Shaping a nanobody against a thioredoxin family protein

How does a binder grip a surface made largely of loops, where oily side chains sit among charged groups and exposed backbone? It has to cover the nonpolar patches without leaving polar atoms short of partners. That is the problem posed by this target, a bacterial thioredoxin family protein. Every structure and binding outcome here comes from computation rather than experiment.

The target sequence: MTSSQFVRAVVKDADFHEGVLKAPVPVLVVFRASWNGPCKQLAPVVEKIAEDFRTEVRVVSVDIDDCPETSHRYGVRSVPMAVAFEQGQKTGSHTGLTNRETLLRLMGLG

The starting nanobody: DVQLVESGGGLVQPGGSLRLSCAASGDTSNIEKMGWYRQAPGKQRELVATITSDGSTRYADSVKGRFTISRDNAKNTVYLQMNSLRPEDTAVYYCNAVVRQGPFRAKLYWGQGTLVTVSS

Folding the sequences together gives this model.
């Protein structure tokens, strides 16, 4: 995750507004933890989506240990959790390890 | 489910010490991380210290050298030893646990918090 060319890491709560809420395209936000197995398993799926749709969407990772306020604000009760944003507004979410098709549906990219 | 009970908060003078405890009960066999977070009046919640199941620790820069997190695996209890306390450490301290629930996710649990007041 830290070496990704296509996934933008939000490394502190203050960066979330600029990285996600002000983004000019739809955003897929993945709440995660570096020590969590399911999060590690989801990472390559998210990376591939970020690469394939790099001109249509922004893909952002948020570590729950780095960003506890943002995680609390958006009701993150488990990891991994994917949340879709468009024009600064949450449009949907998915809880748990999942596949490419589910994430694309969440983003309207079917 | 997992329940978290914090204890050890209170009023202490600057330069003093406190030891917080957080006991986890319930379905505790798959705890991946426990930790302490705090929220001061008018401030956002912030990480203080965490300890993963393999014993790795992480500290906020503001508490390094003064606070120590430790874990008693037999009791599923995490401790925060807070030394050289400052008025800036005044906050509600929350215990957190993250528990693996099958192959697809880990769930976050929070305690109710314990108040630490550092004042002369």
């Amino acid at each position: 995750m830290t070496s990704s060319q296509f996934v933008r890491a939000v490394v502190k709560d203050a960066d979330f507004h600029e990285g996600v809420l002000k983004a000019p395209v739809p955003v897929l936000v993945v709440f995660r933890a570096s020590w969590n197995g399911p999060c590690k398993q989801l990472a390559p799926v998210v990376e591939k989506i970020a690469e394939d749709f790099r001109t249509e969407v922004r893909v952002v990772s948020v570590d729950i240990d780095d960003c506890p306020e943002t995680s609390h604000r958006y009701g993150v009760r488990s990891v991994p959790m994917a949340v879709a944003f468009e024009q600064g507004q949450k449009t949907g979410s998915h809880t748990g390890l999942t596949n490419r098709e589910t994430l694309l549906r969440l983003m309207g990219l079917g | 489910d997992v329940q978290l009970v914090e204890s050890g908060g209170g009023l202490v003078q600057p330069g003093g010490s406190l030891r917080l405890s957080c006991a986890a009960s319930g379905d505790t066999s798959n705890i991946e991380k426990m930790g302490w977070y705090r929220q001061a009046p008018g401030k956002q919640r912030e990480l203080v210290a965490t300890i993963t199941s393999d014993g790795s620790t992480r500290y906020a820069d503001s508490v390094k050298g003064r606070f120590t997190i430790s874990r008693d695996n037999a009791k599923n209890t995490v401790y925060l030893q807070m030394n050289s306390l400052r008025p800036e450490d005044t906050a509600v301290y929350y215990c957190n646990a993250v528990v693996r629930q099958g192959p697809f996710r880990a769930k976050l649990y929070w305690g109710q918090g314990t108040l630490v007041t550092v004042s002369s």

Residues are numbered sequentially along each chain, not by an antibody scheme. Each variant is made from the baseline, the best design so far, and replaces it only if predicted to bind better.

Is F104Y an upgrade over the baseline for binding? No, it is predicted to be a sideways move. In the binder's CDR3, Phe104 rests against the target's Leu97, and their backbones share a hydrogen bond. Tyrosine keeps both interactions, and its hydroxyl finds no evident partner.

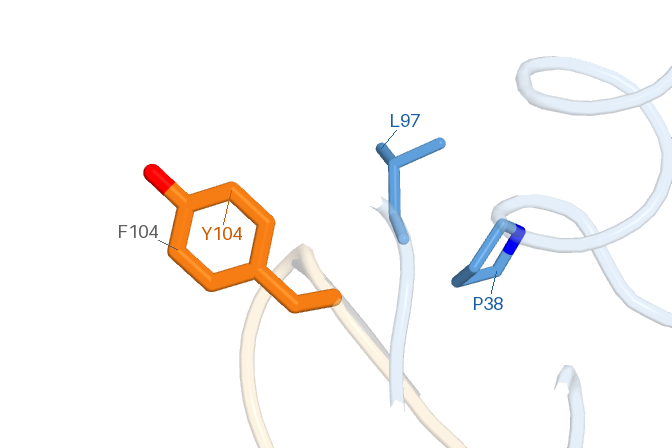
F104Y near the target's Pro38 and Leu97, with the old side chain gray, the new one orange and target residues blue. These views use one predicted model apiece and draw its polar contacts as dashes; some don't hold up in repeat predictions, and the text doesn't count them.

Does R105L undermine what the baseline already does well? No, it builds on it in the prediction and becomes the new baseline. Arg105 in CDR3 only grazes the target's Pro38, Ser78, Val79, Pro80, Thr95 and Gly96, whereas leucine settles against Gly96. Glycine leaves its backbone accessible, and a compact nonpolar group probably covers it better than a long, charged one.

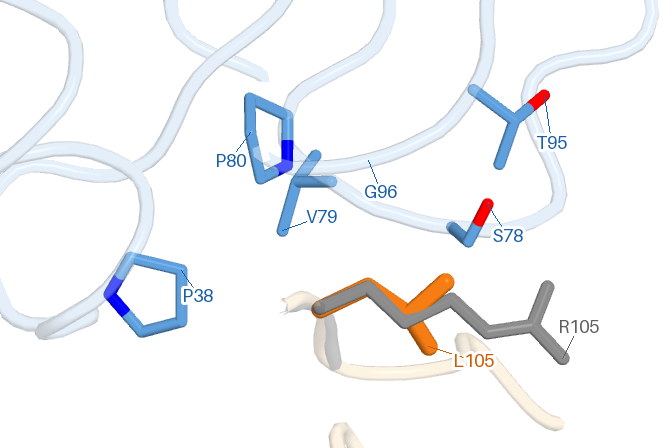
R105L with the target's Pro38, Ser78, Val79, Pro80, Thr95 and Gly96.

What verdict does R58H earn for binding? Unfavourable; predicted binding falls sharply. Arg58 in CDR2 forms a salt bridge with the target's Asp66, while histidine makes no lasting contact. Shorter and mostly uncharged at neutral pH, it seems unable to stand in for arginine.

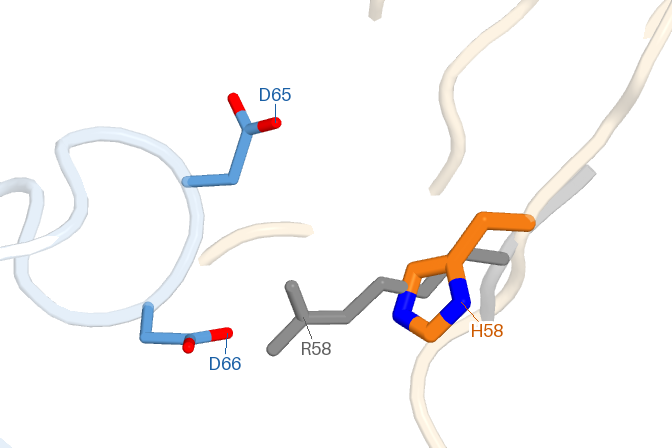
R58H beside the target's Asp65 and Asp66.

Would the binder bind better or worse after R100L/A106S? Neither, it is expected to be similar. In CDR3, Leu100 lies against the target's Pro38 as Arg100 does. Ser106 retains alanine's backbone hydrogen bond with the target's Val79 and adds a hydrogen bond to its Asn36. An extra bond does not guarantee a gain, though the two changes could also offset each other.

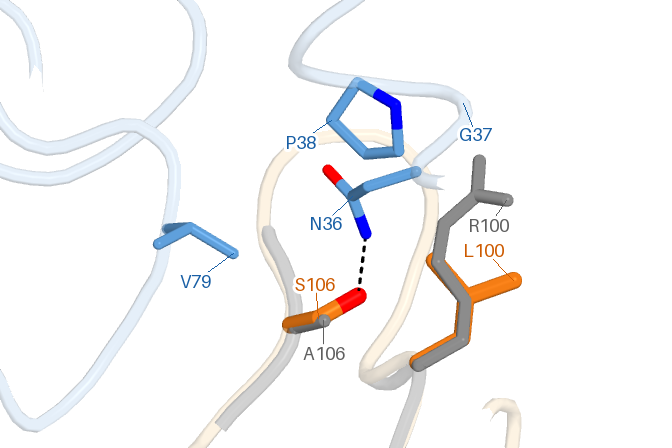
R100L/A106S with the target's Asn36, Gly37, Pro38 and Val79.

Is the V98W/A106M variant better, worse or the same as the baseline? It is predicted to be far worse. In the baseline's CDR3, Val98 touches the target's Trp35 and Ala106 pairs with the backbone of its Val79. The variant cannot be placed reliably on the target. Both replacements are larger, so crowding is plausible, but either could be responsible.

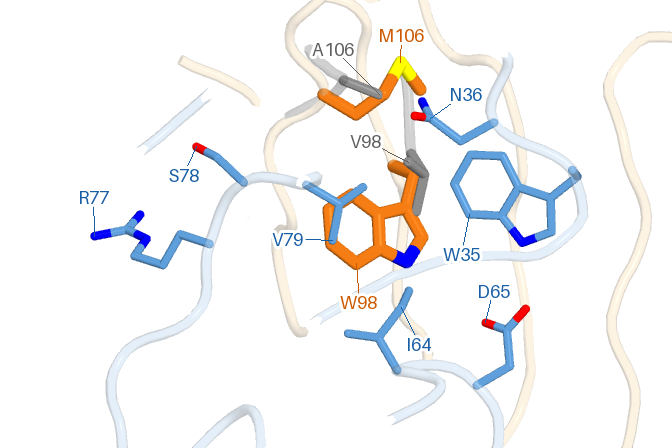
V98W/A106M with the target's Trp35, Asn36, Ile64, Asp65, Arg77, Ser78 and Val79.

Is binding preserved in the K33R/V98I variant? No, it is greatly reduced in the prediction. Like Lys33 in CDR1, Arg33 touches the target's Trp35 and forms a salt bridge with its Asp65. The binder's Ile98 meets Trp35 just as valine does. These unchanged contacts do not explain the loss, and neither change is tested alone.

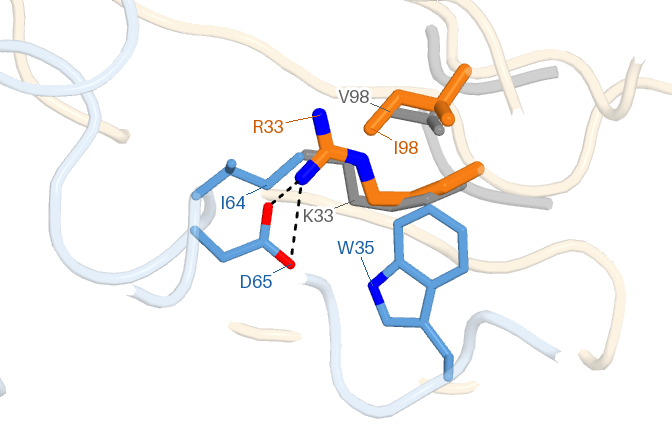
K33R/V98I near the target's Trp35, Ile64 and Asp65.

Is F104Y/A106S an upgrade over the baseline? Yes, it is a predicted upgrade, and both changes are carried forward. Tyr104 keeps phenylalanine's contacts with the target's Leu97, while Ser106 adds a hydrogen bond to the target's Asn36 and maintains the backbone pairing with Val79. That added bond is a tempting explanation, but each change has already appeared in a neutral variant, so the credit belongs to the pair in this setting.

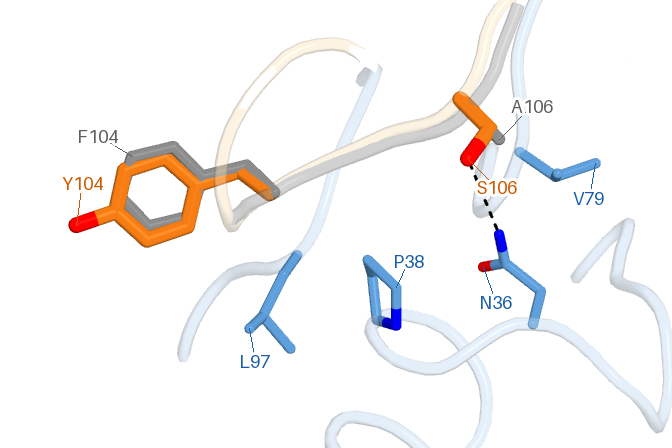
F104Y/A106S with the target's Asn36, Pro38, Val79 and Leu97.

Does L108W undermine what the baseline does well? Yes, the prediction has it undermining binding severely. Leu108 in CDR3 nestles among the target's Ile64, Arg77, Ser78 and Val79, with a backbone hydrogen bond to Arg77. Tryptophan keeps these contacts and also touches the target's Val76, hydrogen bonding to its backbone. The binder's Lys107 now meets Ser78, but its framework Arg45 loses a backbone hydrogen bond to the target's Glu69. The large ring may be accommodated only by shifting the whole binder.

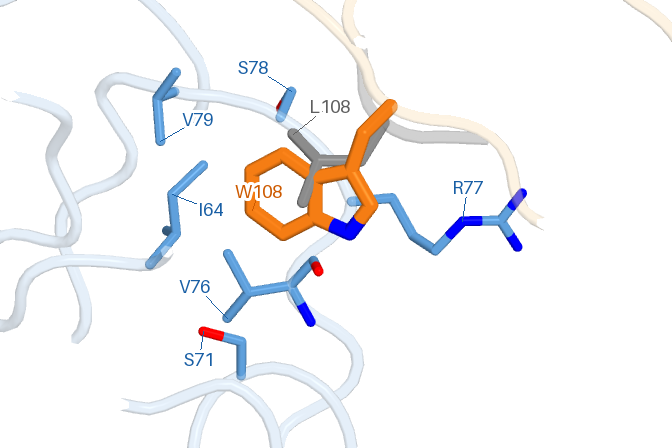
L108W among the target's Ile64, Ser71, Val76, Arg77, Ser78 and Val79.

What is the verdict on T52I/S106A? Neutral; predicted binding is flat, so the baseline stands. Ile52 in CDR2 takes over threonine's contact with the target's Trp35. Ala106 gives up the hydrogen bond to the target's Asn36 but keeps the backbone bond with Val79. Either the bond to Asn36 matters little, or a more nonpolar contact with Trp35 compensates.

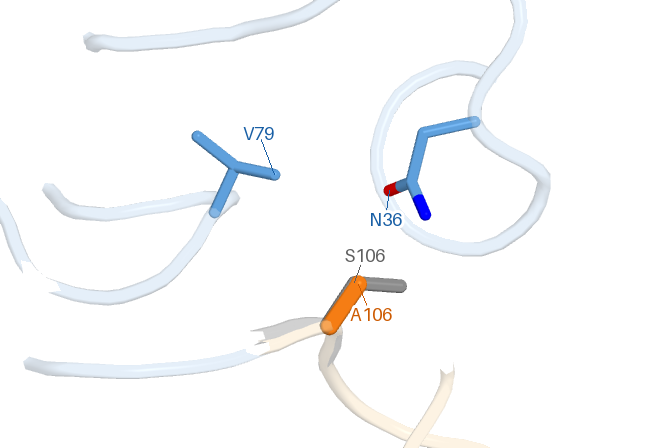
S106A beside the target's Asn36 and Val79.

Would the binder bind better or worse after T52L/L108I? Better, according to the prediction, and this becomes the baseline. Leu52 replaces threonine against the target's Trp35, offering the ring a wholly nonpolar partner. Ile108 trades leucine's contact with the target's Val79 for one with Val76, while holding on to Ile64, Arg77, Ser78 and the backbone bond to Arg77. A closer fit at either position could account for the gain.

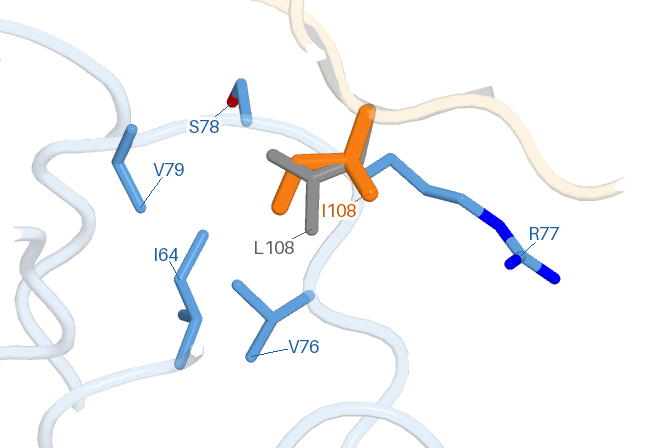
L108I among the target's Ile64, Val76, Arg77, Ser78 and Val79.

How does V98W/I108D compare with the baseline: better, worse or the same? Much worse in the prediction, with no dependable binding arrangement. Tryptophan adds bulk where the binder's Val98 meets the target's Trp35. Aspartate puts a charge where Ile108 lies against the target's Ile64 and Val76, and burying it could be costly even with Arg77 nearby. The two effects cannot be separated.

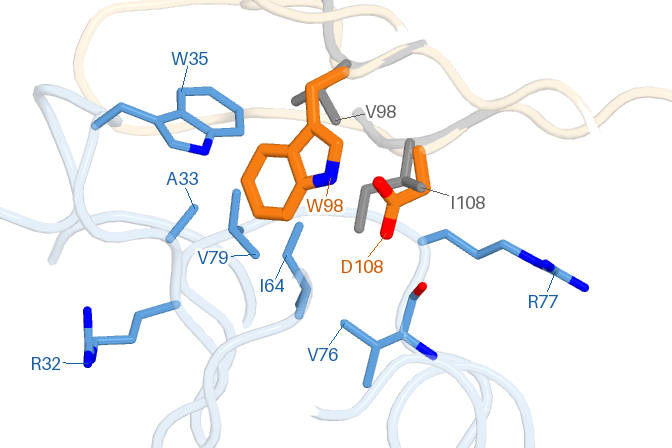
V98W/I108D laid onto the earlier design's pose, with the target's Arg32, Ala33, Trp35, Ile64, Val76, Arg77 and Val79.

Is binding preserved in the L52N/S106Y variant? No, predicted binding drops steeply, and the binder's position becomes uncertain. Asparagine replaces Leu52's nonpolar surface beside the target's Trp35 with a polar amide. Tyrosine puts a large ring where Ser106 bonds to the target's Asn36 and Val79. Poorer packing, crowding or both may be at work.

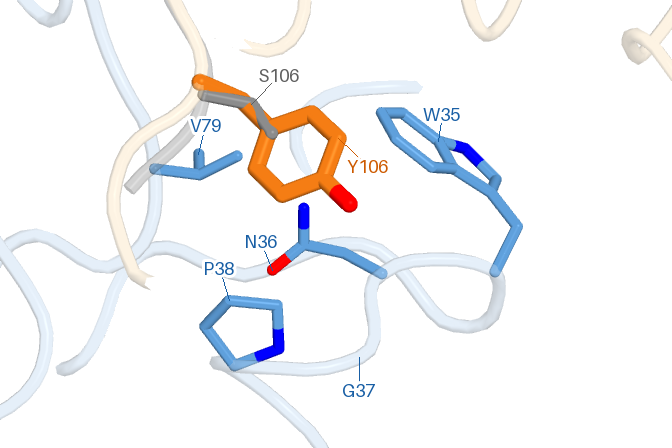
S106Y with the target's Trp35, Asn36, Gly37, Pro38 and Val79.

Is L52I an upgrade over the baseline? No, the computed result is a sideways move, and leucine stays. Both side chains lie against the target's Trp35. They match in size and nonpolar character, so the position of the branch appears to matter little here.

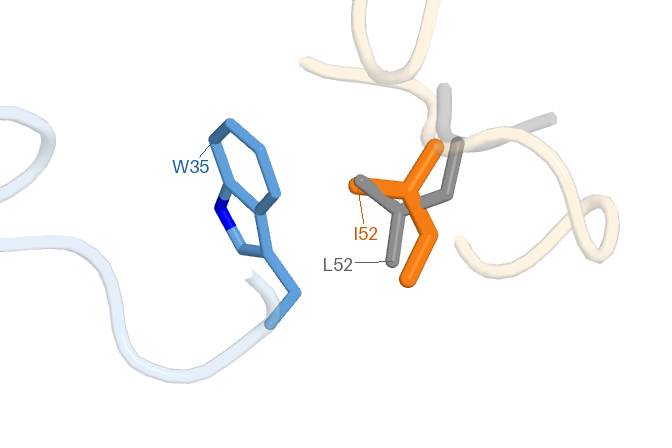
L52I beside the target's Trp35.

Does L52Y/Y104F undermine what the baseline does well? Yes, it is predicted to weaken binding. Tyr52 still touches the target's Trp35 and gains a hydrogen bond to its Asp65. However, the binder's framework loses its hold on Asp65, both the hydrogen bond from Tyr37 and the contact from Leu47. Phe104 keeps tyrosine's contacts with the target's Leu97. Competition for Asp65 may be the cause, although Y104F could contribute.

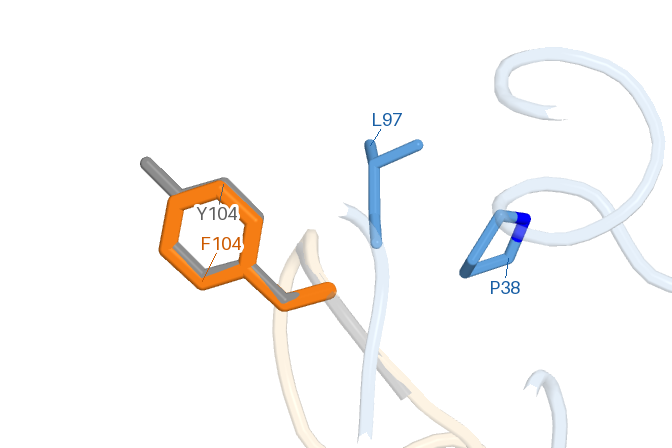
Y104F near the target's Pro38 and Leu97.

What verdict would you give L52G? Unfavourable; predicted binding goes down. The binder's Leu52 covers part of the target's Trp35, and glycine makes no consistent contact in its place. As a lone change, this suggests that a side chain against the ring is worth having, though glycine may also loosen CDR2.

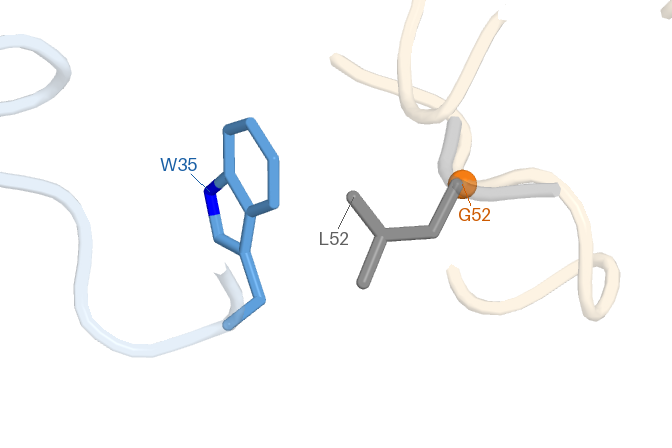
L52G beside the target's Trp35.

Would the binder bind better or worse after S106V? Far worse, by the prediction. Ser106 hydrogen bonds to the target's Asn36 and pairs with the backbone of Val79, while the valine variant has no trustworthy placement. Losing the hydroxyl is unlikely to be the whole reason, since alanine is tolerated. More likely, a branched side chain is too wide where the backbones approach, which would also fit the losses in variants carrying methionine or tyrosine here.

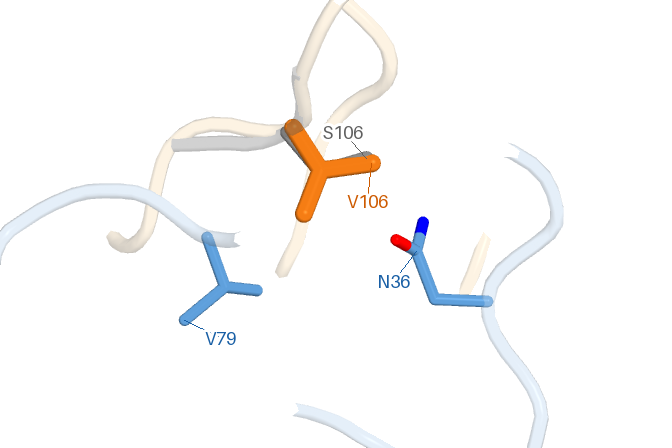
S106V beside the target's Asn36 and Val79.

Is P103F/I108T better, worse or the same as the baseline? It is predicted to be much worse, and no reliable complex emerges. Pro103 in CDR3 only brushes the target's Pro38, Gln41 and Leu97, but its rigidity may help shape the loop. Threonine is smaller and more polar than Ile108, and may sit poorly against the target's Ile64 and Val76. Either change could drive the loss.

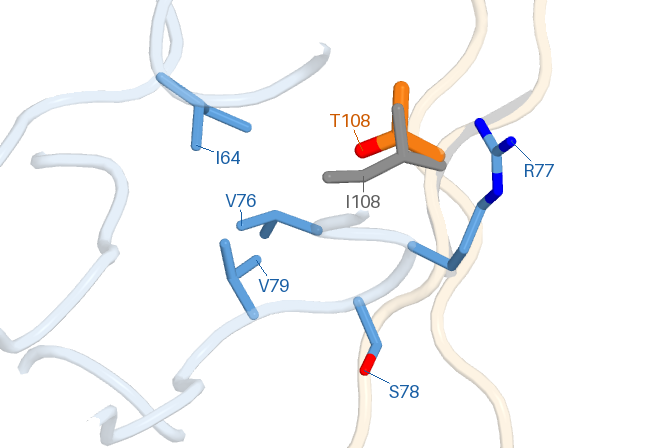
I108T laid onto the earlier design's pose, with the target's Ile64, Val76, Arg77, Ser78 and Val79.

Is binding preserved in the R58E variant? No, it is predicted to be reduced. The binder's Arg58 rests against the target's Asp65 and forms a salt bridge with Asp66, whereas glutamate holds on to neither. Together with the histidine result, this points to a need for a long, positive side chain. The contacts do not explain why histidine suffers the larger drop.

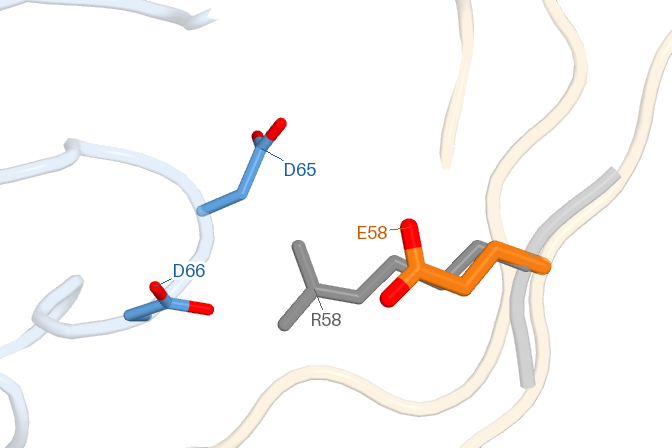
R58E beside the target's Asp65 and Asp66.

The best design overall carries T52L/F104Y/R105L/A106S/L108I. It is predicted to bind far better than the starting nanobody, and its interface is modelled with confidence.

The final sequence: DVQLVESGGGLVQPGGSLRLSCAASGDTSNIEKMGWYRQAPGKQRELVATILSDGSTRYADSVKGRFTISRDNAKNTVYLQMNSLRPEDTAVYYCNAVVRQGPYLSKIYWGQGTLVTVSS

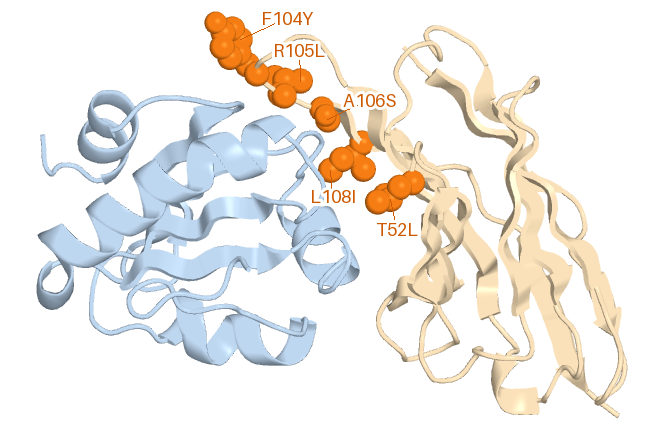
The whole final complex, with the target pale blue, the binder pale orange and the side chains that differ from the start as orange spheres.

So what does this target want from a binder? The predictions favour a CDR3 that forms backbone hydrogen bonds with the target's Leu97, Val79 and Arg77, through binder positions 104, 106 and 108. Along that stretch they favour an aromatic ring at 104, leucine over arginine at 105, a small serine or alanine at 106, and a medium nonpolar side chain such as isoleucine at 108.

Around the target's Trp35, the predictions favour leucine or isoleucine at binder position 52, alongside the original Glu32, Lys33 and Val98. At the acidic Asp65 and Asp66, they favour keeping the binder's Arg58 and Lys33 and leaving the framework contacts of Tyr37 and Leu47 undisturbed.

They count against histidine or glutamate at 58, glycine at 52, valine at 106 and tryptophan at 108. Extra bulk at 98 or 106 and polar residues at 108 also look risky, though much of that evidence comes from paired changes. In these models, a new hydrogen bond is a poor bargain when it comes with the loss of established contacts.